Reshaping a nanobody against a CUB domain protein

The target, a CUB domain-containing protein from Euteleostomi: NKHKACTVPLLLFKCGGILSAPSGNFSSPNFPGLYPYNTHCSWLIVVAEGSSVLLTFHYFELEYHASCAYDYIKIYNGISEDEGNLLGTFCGDISPPQFTSSWNVMSIIFHSDRHVAYRGFTVGYRKAHRGFTASYQGVCRLWYCQPGD

The starting binder, a 125-residue nanobody: QVQLVESGGGSVQAGGSLRLSCAASGSVSNIALLGWFRQAPGKEREGVAALRRSSGTAYYADSVKGRFTVSLDNAKNTVYLQMNSLKPEDTALYYCAAQVKGSGGYSGRSGPFYWGQGTQVTVSA

The two are predicted to dock like this:
């Protein structure tokens, strides 16, 4: 019943936006079906100040390339335009590792090229405490050890 | 280092429009993100719309896509939120927010958020 007006109209193909709940999940467009071609999605995660963002992939399957030139996810420790914030670029079928941001913002970009698509990804995030107990490896020597705010 | 002053809040009937403004002053060259958050009684503060200053990339919450537009006047360091097709569910205290780049030469890192005092938007049925 591909013409049934299901609860998944064109909204399944919209992607990106600002996410500010303390936790959440998001996926490539059309998941668990194949992601669309020529797609660019940008997510901005902003949790409460004083917290970090903990990002965990639950599923990952993009077109493989040795330098991820075709399809990829880029994960940024902050606002995506800052290349110094780039945590990594990922493609293929090996899930990215778990990431924790230094501050309360994380950016994720998904890009697909003009052909070859796979199931894509699902990923969750939650706010994580940047507290004293989580700092463990002398994180207090970072530029922001003081109580946020 | 950054001060944010909102204006434009008020009361409107459902289906109406409002335009919020937020003027930024102080150390504005360090601002990387400008946007709007809102908090309704009994709910957590949520992101509504934000704009990455360098590229003009805009981010919207799903609940406002297609109805709200964020824009920036760089010459005036003023971010706007055009709110159309307002619904009672949009009733909230709206805050302007700015995030600056990290301090102390930590290039590429996100810094603290600065907040305005908020402007009330009330949408009656």
């Amino acid at each position: 019943n591909k013409h049934k007006a299901c609860t998944v109209p064109l909204l399944l193909f919209k992607c990106g936006g600002i996410l500010s709940a303390p936790s959440g999940n998001f996926s490539s467009p059309n998941f668990p079906g194949l992601y669309p071609y020529n797609t660019h999605c940008s997510w901005l995660i902003v949790v409460a100040e004083g917290s970090s963002v903990l990002l965990t992939f639950h599923y990952f399957e993009l077109e493989y390339h040795a330098s991820c030139a075709y399809d990829y996810i880029k994960i940024y420790n902050g606002i995506s335009e800052d290349e110094g914030n780039l945590l990594g670029t990922f493609c293929g079928d090996i899930s990215p590792p778990q990431f924790t941001s230094s501050w309360n913002v994380m950016s994720i970009i998904f890009h697909s090229d003009r052909h070859v698509a796979y199931r894509g990804f699902t990923v969750g995030y939650r706010k994580a405490h940047r507290g004293f107990t989580a700092s463990y490896q002398g994180v207090c020597r970072l530029w922001y050890c003081q109580p946020g705010d | 280092q950054v001060q944010l002053v909102e204006s434009g809040g008020g009361s409107v009937q459902a289906g109406g429009s409002l335009r919020l403004s937020c003027a930024a002053s102080g150390s504005v060259s360090n601002i990387a993100l400008l946007g709007w958050f809102r908090q309704a009684p009994g709910k957590e503060r949520e992101g509504v719309a934000a704009l990455r200053r360098s590229s003009g990339t805009a981010y919207y919450a799903d609940s406002v896509k297609g109805r709200f537009t964020v824009s920036l006047d760089n010459a005036k360091n003023t971010v706007y939120l055009q709110m159309n097709s307002l619904k009672p569910e949009d009733t909230a205290l709206y805050y302007c927010a700015a995030q600056v780049k990290g301090s102390g030469g930590y290039s590429g890192r996100s810094g603290p958020f600065y907040w305005g005092q908020g402007t009330q938007v009330t949408v009656s049925a």

The site spans target strand residues G17, I18, S42 to L44 and V46, plus loops bearing E49, I79 to E81 and W103. The nanobody meets it with its framework and all three CDR loops. Numbering runs sequentially along each chain, not by an antibody scheme. All structures and binding changes here are computed, not measured in the lab.

How does A58L/R109Y fare against the starting design?

Result: It is predicted to fare better, and becomes the running best. Binder residue 109, in CDR3, trades a backbone hydrogen bond to target N85 for packing against target W103, plausibly a good aromatic match. Position 58 in CDR2 makes no lasting contact either way, but neither replacement is tested alone.

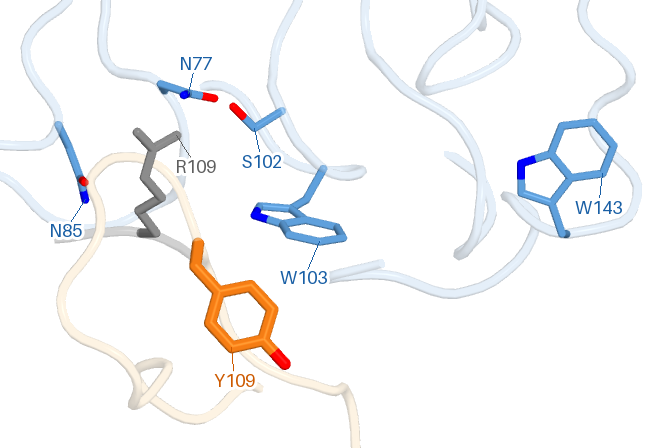
R109Y near target N77, N85 and W103, with the old side chain gray, the new one orange and target residues blue. In every panel, a dashed line is a polar contact in that particular model; the text goes by what most predictions agree on, which may be fewer bonds.

Is P112R an improvement over the running best?

Result: No, it is a predicted step backward. The CDR3 proline grazes target E49, while arginine finds no stable partner despite its complementary charge. Proline's rigidity may help shape the loop.

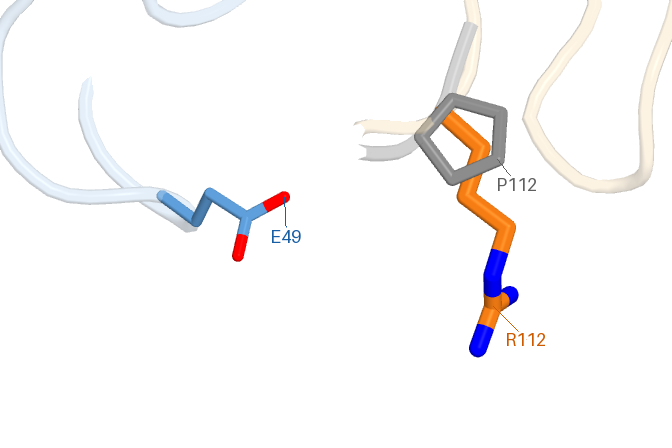
P112R beside target E49.

Does Q99F reduce predicted binding?

Result: No, it increases it, and joins the running best. In CDR3, glutamine only brushes target I79, N104 and V105, whereas phenylalanine rests against I79. A nonpolar ring seems to suit that greasy side chain, even though binder F113 loses contact with target V105.

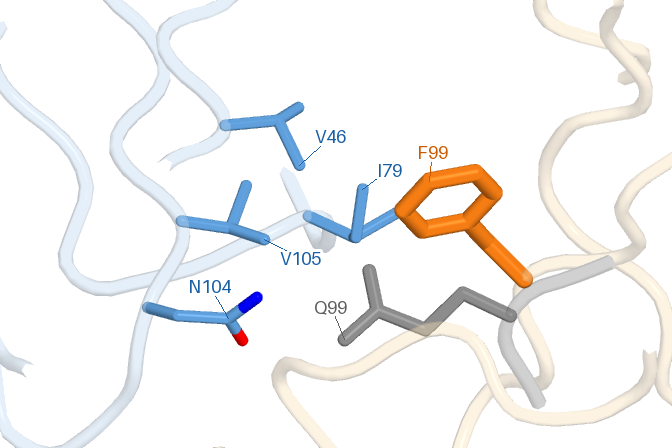
Q99F among target V46, I79, N104 and V105.

Would passing over R52F/Y106W mean missing a better binder?

Result: No, predicted binding declines sharply. Binder R52 in CDR2 forms a salt bridge with target E81 and hydrogen bonds to target S107 and the I79 backbone. Phenylalanine keeps only the packing, and the nanobody repositions. Losing those polar links is the likely cost, although the CDR3 replacement at 106, with no steady contact before or after, may contribute.

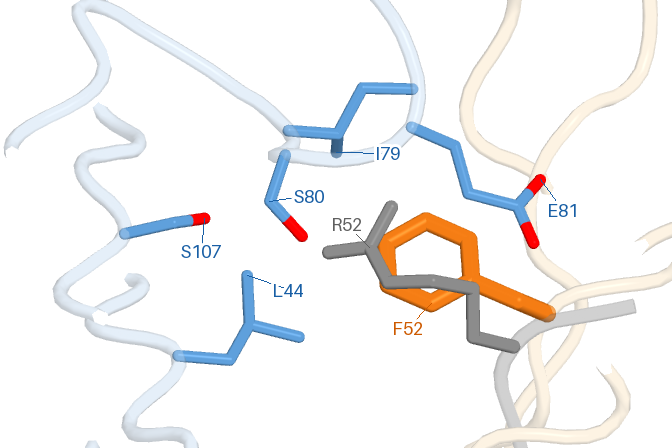
R52F near target I79, E81 and S107.

Which way does Y59W/Y106I move predicted binding?

Result: Neither way, so the running best stands. Binder Y59 in CDR2 lies across target G17, I18, S42, W43 and L44. Tryptophan covers the same patch and adds a hydrogen bond to S42, suggesting another large aromatic can serve. Binder I106 just skims target W103.

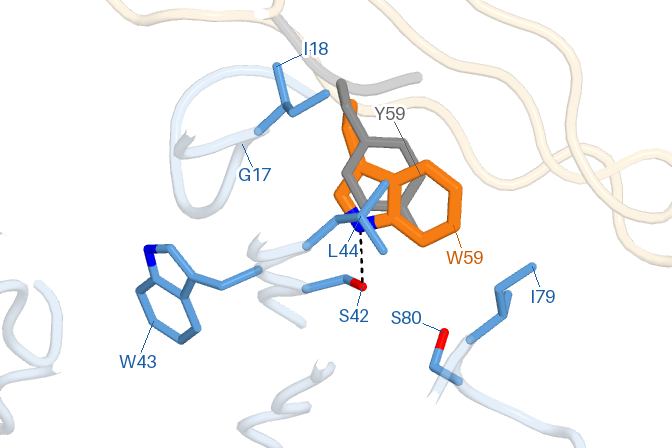
Y59W against target G17, I18, S42, W43 and L44.

How does Y59N/P112M compare with the running best?

Result: It fares far worse in the prediction, with an altered pose. Asparagine hydrogen bonds to target S42 but gives up the packing against S42, W43 and L44. Methionine loses the proline's contact with target E49, so both replacements may hurt.

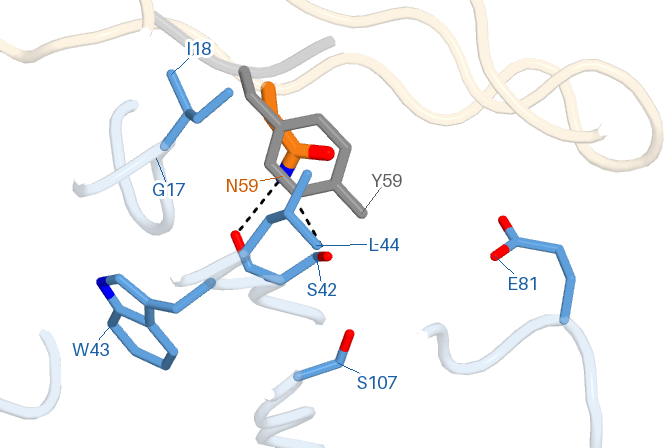
Y59N with target G17, I18, S42, W43 and L44.

Is Y59L/S110L an improvement?

Result: No, it is a large predicted step backward. Leucine at 59 retains much of the patch but misses target W43. In CDR3, residue 110 leaves target W103 for a glancing contact with I79, and the binder moves. Hydrophobicity alone may not suffice at 59, though the paired replacement clouds that reading.

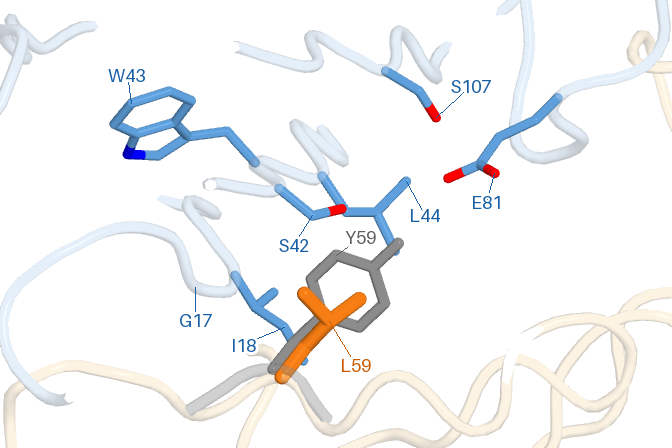
Y59L facing target I18, S42, W43 and L44.

Does Y109V/P112Y reduce predicted binding?

Result: Yes, it reduces it. Valine settles against target W103, which binder Y109 does not hold steadily in the current model. But tyrosine at 112 loses target E49 and the pose changes, again hinting that the proline matters.

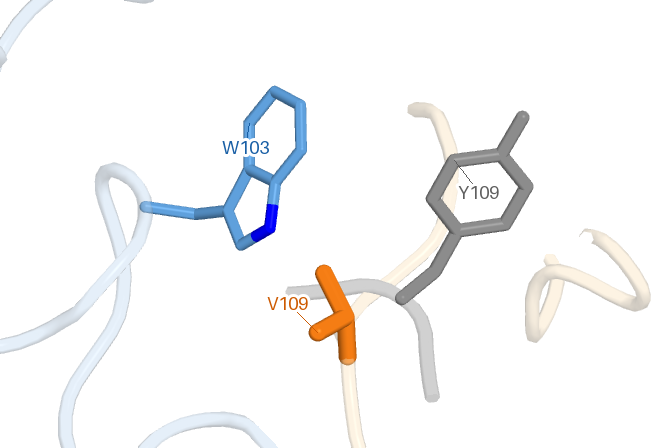
Y109V beside target W103.

Would skipping Y59R mean missing a better binder?

Result: No, predicted binding falls steeply. The variant cannot be placed on the target with confidence, so there are no new contacts to read. A flexible, charged side chain is presumably a poor substitute for a ring on this largely nonpolar patch.

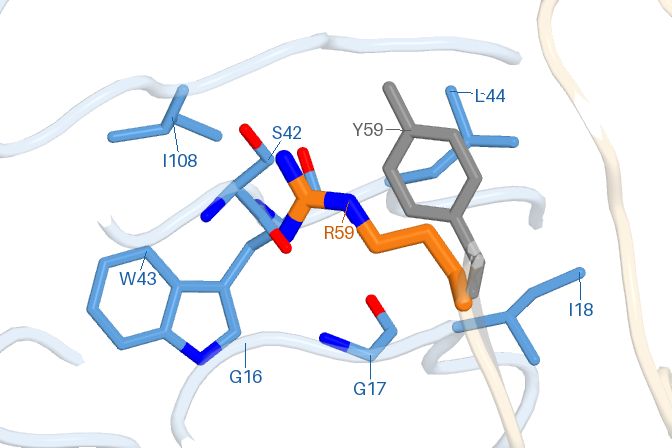
Y59R laid onto the earlier design's pose, near target G17, I18, S42, W43 and L44.

In which direction does Y106L/P112E take predicted binding?

Result: Downward. Binder position 106 stays without a regular partner, while glutamate at 112 loses target E49 and the nanobody resettles. Charge repulsion is conceivable, but the loss of proline better fits the declines with arginine, methionine and tyrosine too.

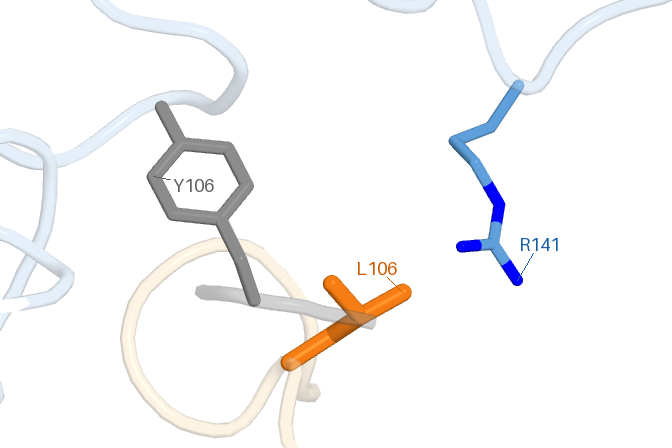
Y106L near target R141, with the old binder laid onto the new pose.

How does G108E/S110G fare against the running best?

Result: About equally in the prediction, so it is not kept. In CDR3, residue 108 swaps a faint contact with target W103 for one with N85. Glycine at 110 replaces serine's packing against W103 with light touches on target G78, I79 and W103.

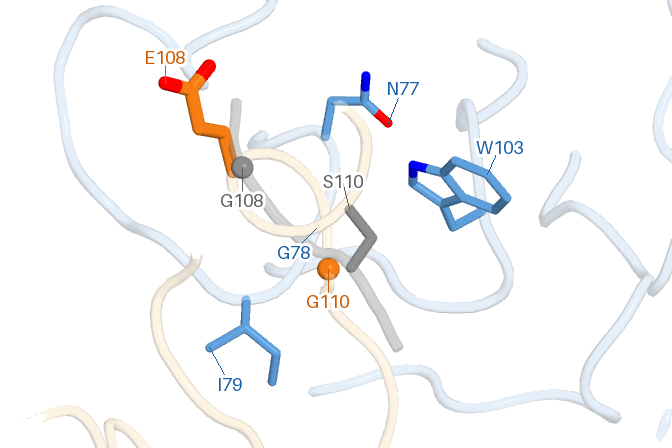
G108E/S110G near target N77, G78, I79 and W103.

Is Y59Q/Y106W an improvement?

Result: No, it is predicted to be far worse. Of the tyrosine's patch, glutamine holds only target I18, and binder W106 finds no stable contact. As the nanobody shifts, its framework residues Y60 and K65 lose their hydrogen bonds to the backbone of target I18 and G16.

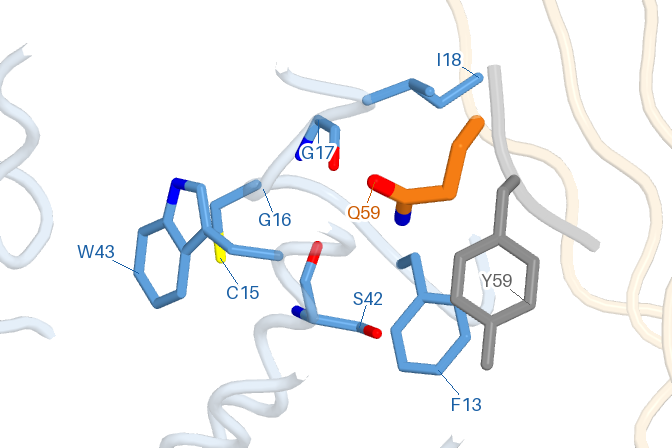
Y59Q near target G16, G17, I18, S42 and W43.

Does Y106S/S110G reduce predicted binding?

Result: No, it increases it, and becomes the running best. Binder position 106 has no steady contact before or after, and residue 110 goes from packing against target W103 to grazing W103, N104 and V105. These contacts do not explain the gain. Smaller side chains may let CDR3 settle differently, as binder G108 now shares a backbone hydrogen bond with target I79.

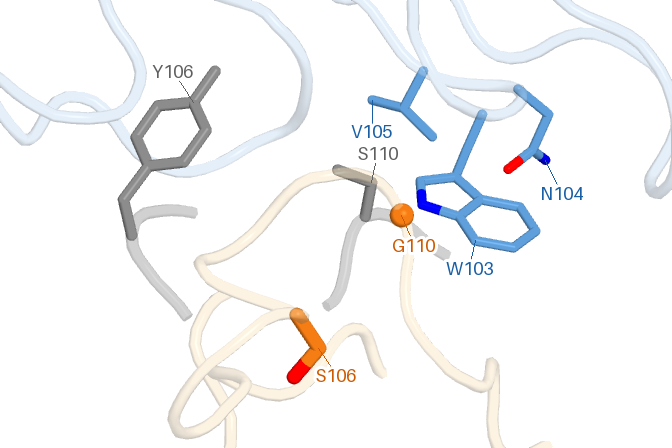
Y106S/S110G with target W103, N104 and V105, the old binder laid onto the new pose.

Would leaving out Y59Q/S107G mean missing a better binder?

Result: No, predicted binding drops heavily. Glutamine hydrogen bonds to target S42 but keeps packing only against G17. Binder G107 in CDR3 makes a marginal new contact with target N85, and in the altered pose binder F99 leaves target V46.

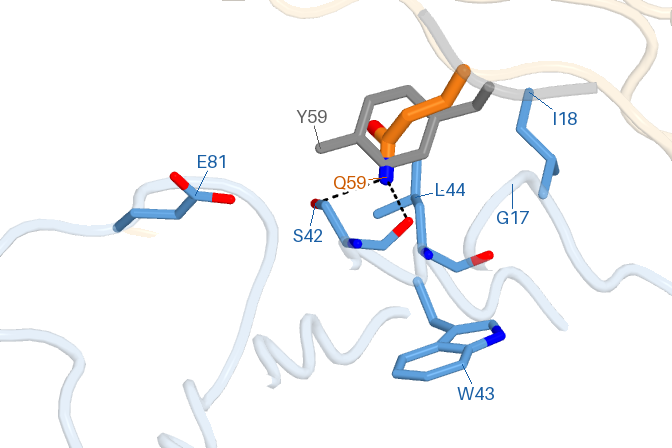
Y59Q near target G17, I18, S42, W43 and L44.

Which way does G108Y/Y109V move predicted binding?

Result: There is no clear change, and the running best stays. Binder Y109 lies against target N77, N85 and W103, while valine meets G78 and W103. The backbone hydrogen bond to target I79 passes from binder residue 108 to 109, which may compensate.

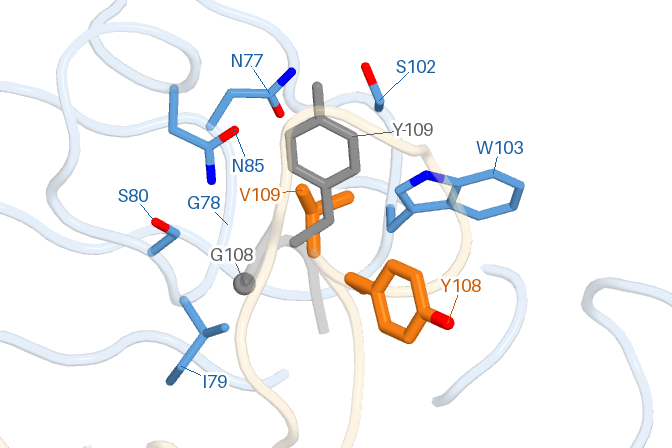
G108Y/Y109V near target N77, G78, I79, N85 and W103.

How does Y109V/F113V compare with the running best?

Result: It is predicted to fare about equally and is set aside. Valine at 109 keeps just a slight contact with target W103, so the tyrosine's wider packing appears dispensable here. Binder position 113 in CDR3, by now without a steady contact, gains none as valine.

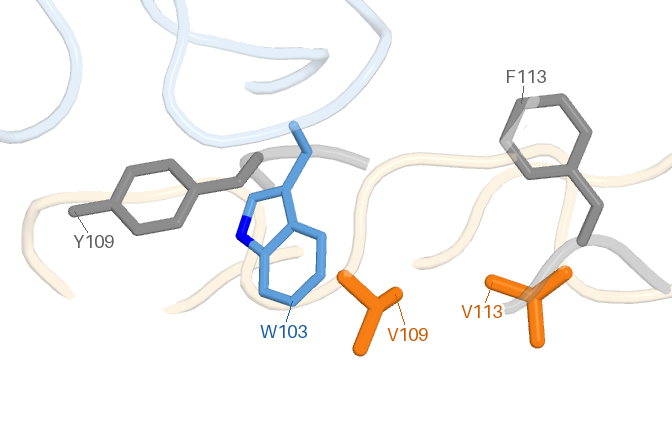
Y109V/F113V with target W103, the old binder laid onto the new pose.

Is L33F/Y109M an improvement?

Result: No, it is a predicted step backward. Phenylalanine in CDR1 adds target L44 to leucine's contact with I79, while methionine keeps target N77 but loses N85 and W103. The binder moves and its F99 loses target V46. Crowding by the new ring could be responsible, though the replacements cannot be separated.

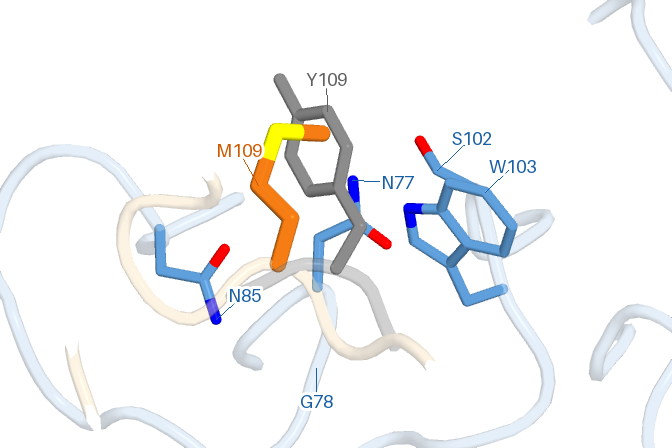
Y109M near target N77, N85 and W103.

Does Y59Q alone reduce predicted binding?

Result: Yes, greatly. Glutamine touches target G17 and I18 and hydrogen bonds to S42, but loses W43 and L44, and the pose changes. This replacement is enough for a large loss by itself, suggesting that polar bonds cannot replace the ring's broad coverage.

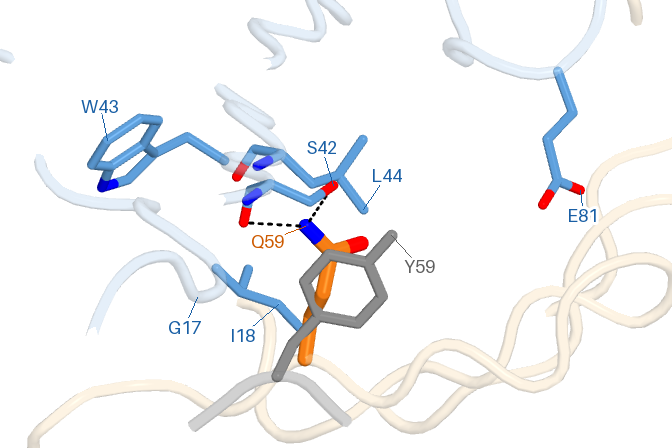
Y59Q with target G17, I18, S42, W43 and L44.

The best design overall carries A58L/Q99F/Y106S/R109Y/S110G. It is predicted to bind far better than the start, with a confidently modelled interface.

Its sequence: QVQLVESGGGSVQAGGSLRLSCAASGSVSNIALLGWFRQAPGKEREGVAALRRSSGTLYYADSVKGRFTVSLDNAKNTVYLQMNSLKPEDTALYYCAAFVKGSGGSSGYGGPFYWGQGTQVTVSA

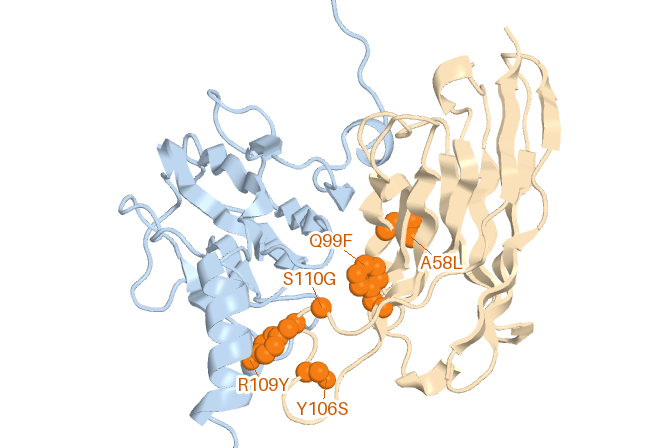
The final complex, with the target pale blue, the binder pale orange and side chains that differ from the start as orange spheres.

Above all, the predictions favor a large aromatic at binder position 59, spread over target G17, I18 and S42 to L44. Tyrosine serves and tryptophan appears tolerated, while every candidate with a smaller or charged residue there does far worse. Nearby, framework G47, Y60 and K65 hydrogen bond to target S20, I18 and G16.

They also favor phenylalanine at binder 99 against target V46 and I79, with binder F37 and L33 supplying further nonpolar contact, and arginine at 52 to pair with target E81. In CDR3, the small S106 and G110 are favored together, and Y109 sits against target W103, though valine can stand in. The replacements to avoid are those that remove the ring at 59 or the proline at 112 and, on evidence from paired changes only, the charge at 52.